A methionine flanked by glutamates and an aspartate marks the helical binding site on Jac1, the mitochondrial J-type co-chaperone of Schizosaccharomyces pombe. The binder is a nanobody, followed here through a ranked series of variants, each compared with the working design, the best one so far. All structures and binding effects are computed, so however plausible they look, they remain unmeasured predictions.

Target sequence: FHSSSCQSEAKNFYKQFEGDISDPPPKGPFDIDLGALKSSYLRKMKTLHPDVAQGKDAALAQRDSAELSKAYNTLKAPLTRAEYILQLQGINPVSEDISNSDPEFLMEIMDVHENISASRDSPEKLLQLSQENQGRKVQEINEIRKAMESSNWDSALLYVNRLRYWNTIDKILHDL

Starting nanobody: EVQLVESGGGLVQPGGSLTLSCAASGFTFSSSWLAWYRQAPGKKRELVAGITHGGSTFYMDSVKGRFTISRDNAKNSVYLQMNSLRAEDTAVYYCATSVWSQHTYMDVWGQGTLVTVSS

Numbering runs sequentially along each chain and follows no antibody scheme. At the start, the nanobody's Trp33 and Phe58 lie against that methionine, Met107. CDR2 hydrogen-bonds to target Asp111, Glu114 and Asn115, while framework residues Tyr37 and Leu47 meet target Glu104.

## Round 1: T104K

T104K in CDR3 is predicted to be damaging. The binder's Thr104 only grazes target Glu108 and Arg162, and with lysine the nanobody has no reliable placement. A long, positive side chain may sit poorly beside Arg162, though there is no dependable structure to check this against. Thr104 stays.

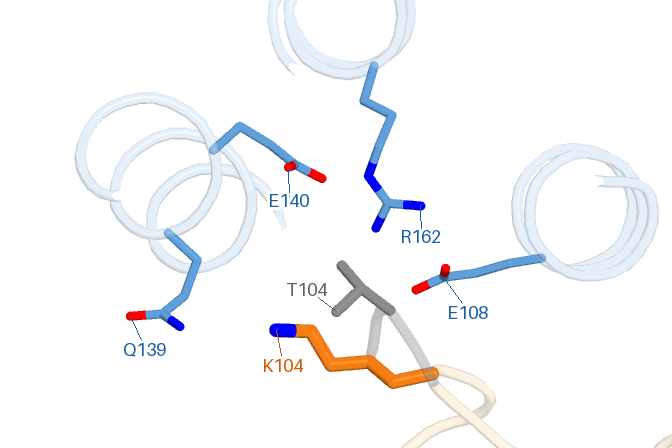
T104K is shown with the old side chain in gray, the new one in orange, and target Glu108, Gln139, Glu140 and Arg162 in blue. These views use one predicted model apiece and draw its polar contacts as dashes; the discussion ignores those that don't recur across predictions.

## Round 2: T52Q and F58V

With T52Q and F58V together in CDR2, computed binding goes down. The binder's Thr52 fits against target Met110, Asp111 and Glu114 and hydrogen-bonds to the last, while Phe58 covers target Pro103 and Met107. The variant's binding position is uncertain. Glutamine may be too long or valine too short, but their effects cannot be separated, and neither is kept.

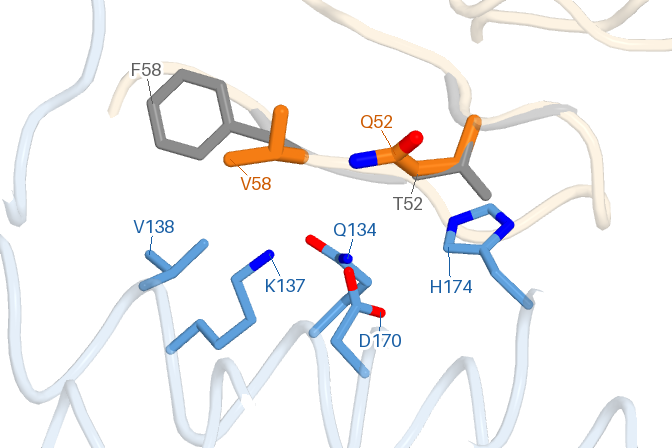
T52Q and F58V are shown with the old binder laid onto the new pose, near target Gln134, Lys137, Val138, Asp170 and His174.

## Round 3: W33I and G55N

The pair W33I and G55N underperforms in silico. Trp33 in CDR1 spans target Glu104, Met107 and Asp111, whereas Gly55 in CDR2 just brushes Glu114. No convincing complex emerges after the change. Loss of the broad indole ring is a plausible cause, although asparagine could also strain the loop. Both replacements are dropped.

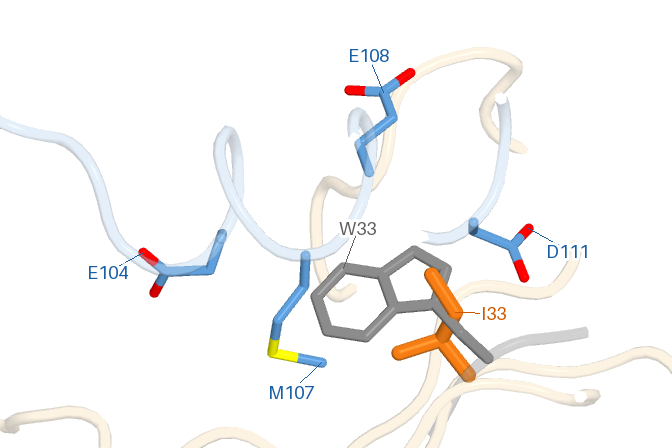
W33I is shown with target Glu104, Met107, Glu108 and Asp111.

## Round 4: F58L and H103L

F58L with H103L comes out far ahead in the prediction. In CDR2, Leu58 reaches target Pro103 and Met107 as phenylalanine does. In CDR3, His103 rests against target Glu108 and Arg136, while Leu103 lies against Gln139 and Glu140 instead. The binder's Trp33 also gains a hydrogen bond to Glu108, and its Met60 meets target Pro103.

The leucines may let the nanobody seat more comfortably, but neither can be credited alone. Both enter the working design.

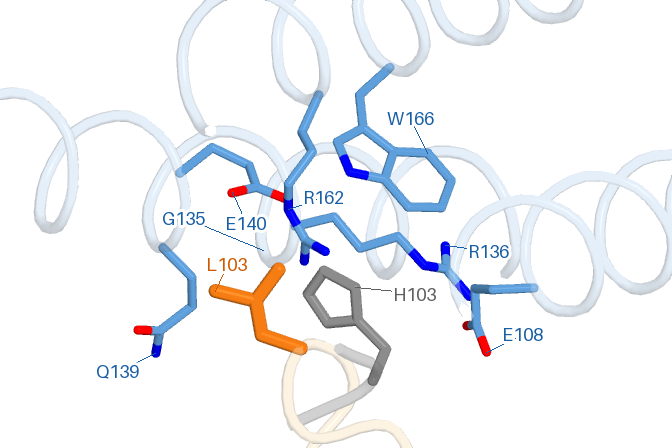
H103L is shown among target residues including Glu108, Arg136, Gln139 and Glu140.

## Round 5: S98Q

S98Q scores below the working design. Ser98 in CDR3 has no consistent partner, whereas glutamine hydrogen-bonds to target Glu108 and Arg136. The nanobody shifts, however: its Trp33 loses the bond to Glu108, and its Thr52 no longer packs against Met110 or Glu114. The new bonds apparently fail to repay that disturbance, so serine remains.

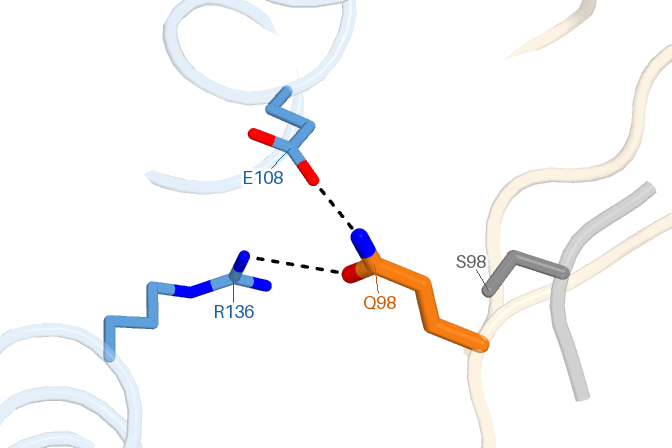
S98Q is shown with target Glu108 and Arg136.

## Round 6: Y105D

Computed binding falls with Y105D in CDR3. The binder's Tyr105 leans on target Glu104 and Phe105 and hydrogen-bonds to Arg162. Aspartate gives up these contacts and puts a negative charge near target Glu108, and the nanobody moves. Repulsion and lost packing probably both contribute. Tyr105 is retained.

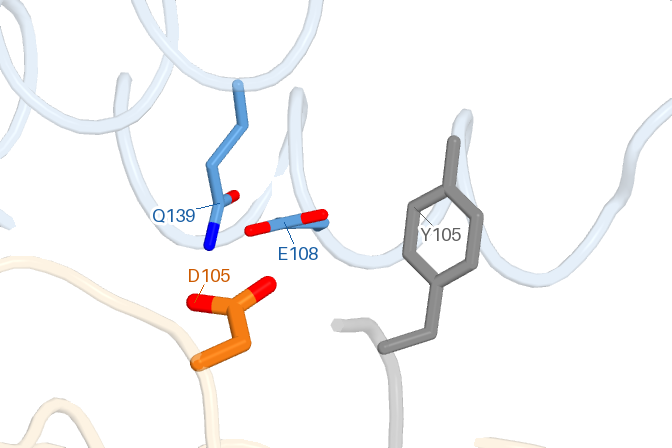
Y105D is shown with the old binder laid onto the new pose, beside target Glu108 and Gln139.

## Round 7: G54R

G54R is predicted to be severely damaging. Gly54 in CDR2 bonds to target Glu114 through its backbone, and the arginine variant finds no trustworthy binding position. Although arginine complements glutamate in charge, this turn may need glycine's small size or backbone freedom. Gly54 stays.

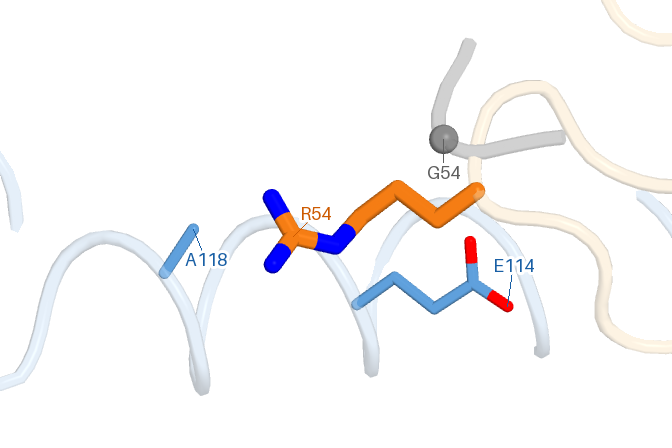
G54R is shown with target Glu114 and Ala118.

## Round 8: S98R

S98R is predicted to be advantageous. Where the binder's serine makes no lasting contact, arginine forms a salt bridge with target Glu108. The binder's Ala35 now touches Met107 and its Trp100 settles against Glu132 and Arg136, although Leu103 leaves target Gln139.

Glutamine also reaches Glu108 from here, so reach alone seems insufficient. The likely difference is that arginine pairs charges without displacing the nanobody. Arg98 is carried forward.

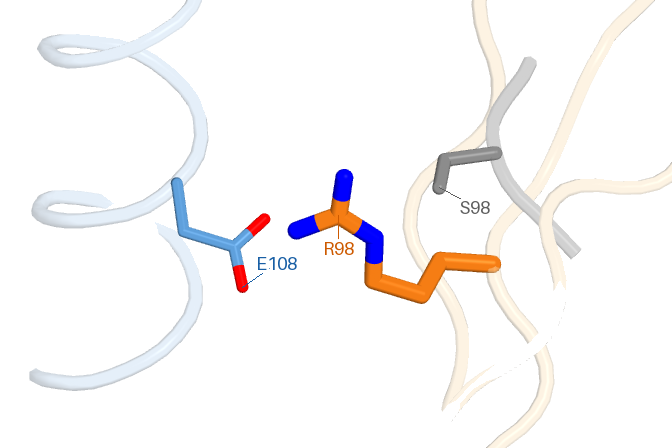
S98R is shown with target Glu108.

## Round 9: H53Q

H53Q leaves computed binding about level. His53 in CDR2 hydrogen-bonds to target Asp111 and Asn115 and lies against Glu114 and Asn115, while its backbone also bonds to Asp111. Glutamine keeps both kinds of bond to Asp111 but only packs against Asn115. It seems an adequate neutral substitute, and the working design is unchanged.

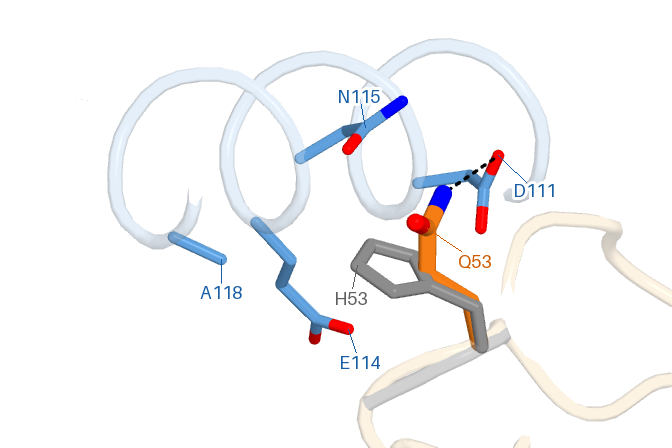
H53Q is shown with target Asp111, Glu114, Asn115 and Ala118.

## Round 10: H53W

H53W is predicted to be tolerated, with no clear gain or loss. Tryptophan preserves the backbone bond to target Asp111 and the bond to Asn115, and extends to Ala118. The side-chain bond to Asp111 disappears, as does the one between binder Trp33 and Glu108. There appears to be room for bulk, with extra packing perhaps offsetting the lost bonds. Tryptophan is not adopted.

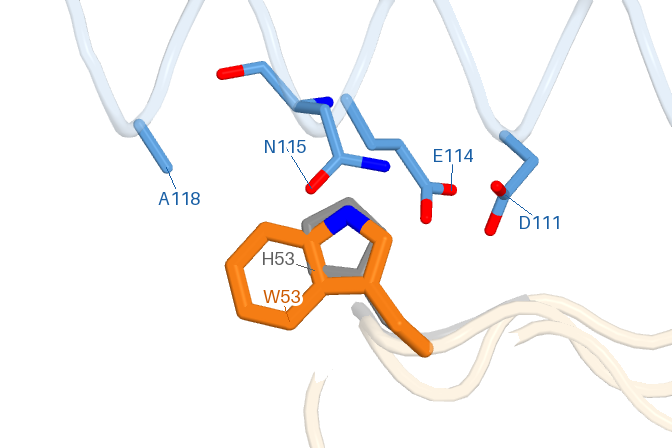
H53W is shown with target Asp111, Glu114, Asn115 and Ala118.

## Round 11: H53D

H53D comes out behind in the prediction. Of histidine's contacts, only the backbone bond to target Asp111 survives. The binder's Ser31 picks up bonds to Asp111 and Asn115, but its Trp33 and Tyr37 lose packing against Asp111 and Glu104, respectively. A carboxylate is probably unwelcome so near Asp111 and Glu114, and the replacement is set aside.

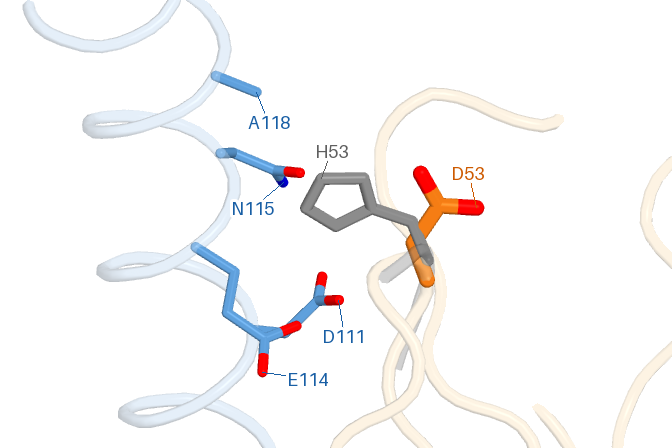
H53D is shown with target Asp111, Glu114, Asn115 and Ala118.

## Round 12: H53N

With H53N, computed binding goes up. Asparagine keeps histidine's hydrogen bonds to target Asp111 and Asn115 and adds one to the backbone of Asp111. The backbone of binder Ser31 also bonds to Asn115, while some contacts lapse, including the bond from binder Trp33 to Glu108.

Asparagine is close to aspartate in shape but is neutral and donates hydrogen bonds, and its shorter reach may suit this spot better than glutamine's. Asn53 joins the working design.

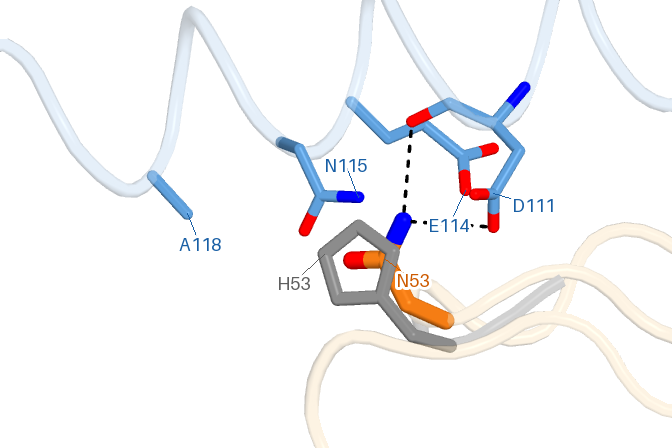
H53N is shown with target Asp111, Glu114, Asn115 and Ala118.

## Round 13: N53K

N53K scores far below the working design. Lysine forms a salt bridge with target Asp111 but gives up asparagine's bonds to Asn115 and the Asp111 backbone. The binder's Ser31 and Gly54 lose their backbone bonds to Asn115 and Glu114, and its Leu58 leaves target Pro103. The charge pair seems a poor trade for this close network, so Asn53 stays.

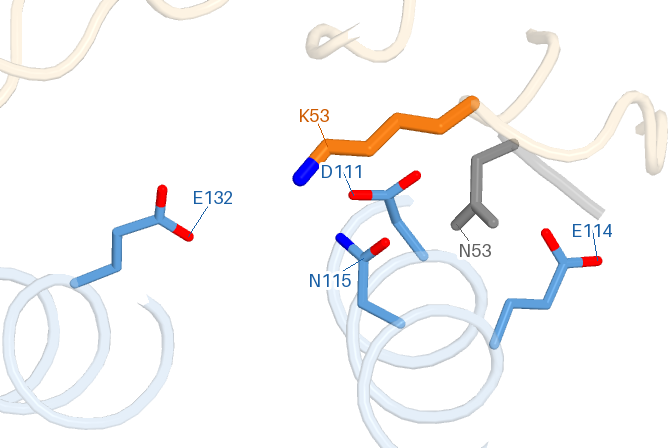
N53K is shown with target Asp111, Glu114, Asn115 and Glu132.

## Round 14: Q102T

Q102T performs about the same as the working design in silico. Gln102 in CDR3 skims target Gln131 and Glu132, while threonine sits against Gln131. Packing gained elsewhere may be balanced by binder Leu47 and Met60 parting from target Pro103. Gln102 is kept.

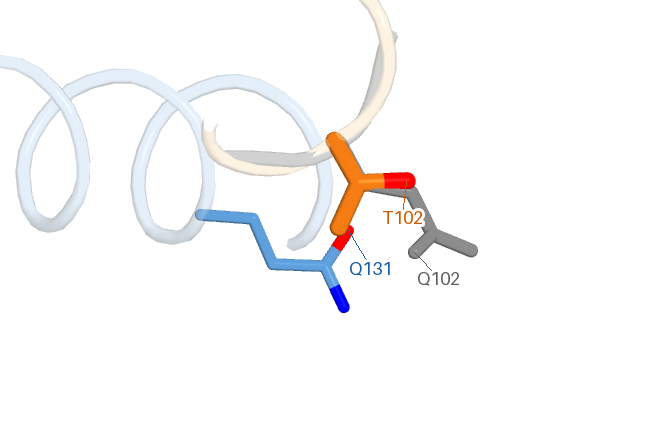
Q102T is shown with target Gln131.

## The resulting design

The best design of the series is that of round 12, carrying H53N, F58L, S98R and H103L. It comes out far ahead of the start in the prediction, and its interface is modelled with confidence.

Final nanobody: EVQLVESGGGLVQPGGSLTLSCAASGFTFSSSWLAWYRQAPGKKRELVAGITNGGSTLYMDSVKGRFTISRDNAKNSVYLQMNSLRAEDTAVYYCATRVWSQLTYMDVWGQGTLVTVSS

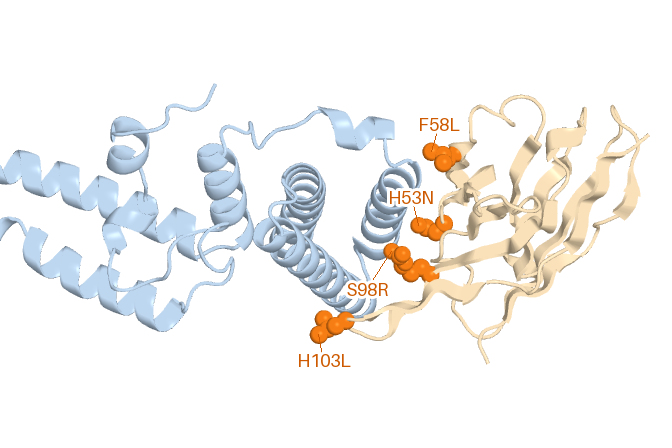
The whole final complex is shown with the target in pale blue, the binder in pale orange and the side chains that differ from the start as orange spheres.

## What the predictions favor

Along the target's acidic helix, the predictions favor small, neutral hydrogen-bonding residues in CDR2. Thr52, Gly54 and Ser56 hold target Glu114, while Asn53 engages Asp111 and Asn115. Position 53 also accepts histidine, glutamine or tryptophan, but asparagine ranks highest. Positive charge is favored at binder position 98, where arginine reaches target Glu108.

Aromatic and hydrophobic side chains supply most of the remaining modelled interface. The binder's Trp33 covers Met107, Tyr37 bonds to Glu104, and Leu47, Leu58 and Met60 gather around target Pro103. In CDR3, Trp100, Leu103 and Tyr105 lie along the target helix from Gln131 to Gln139. The leucines at 58 and 103 are supported only as a pair.

The predictions argue against aspartate at binder positions 53 and 105, and against glutamine at 98. They also disfavor lysine at 53 or 104 and arginine at 54. Even on this acidic surface, a positive charge appears to help only where it reaches a partner and leaves the surrounding hydrogen bonds in place.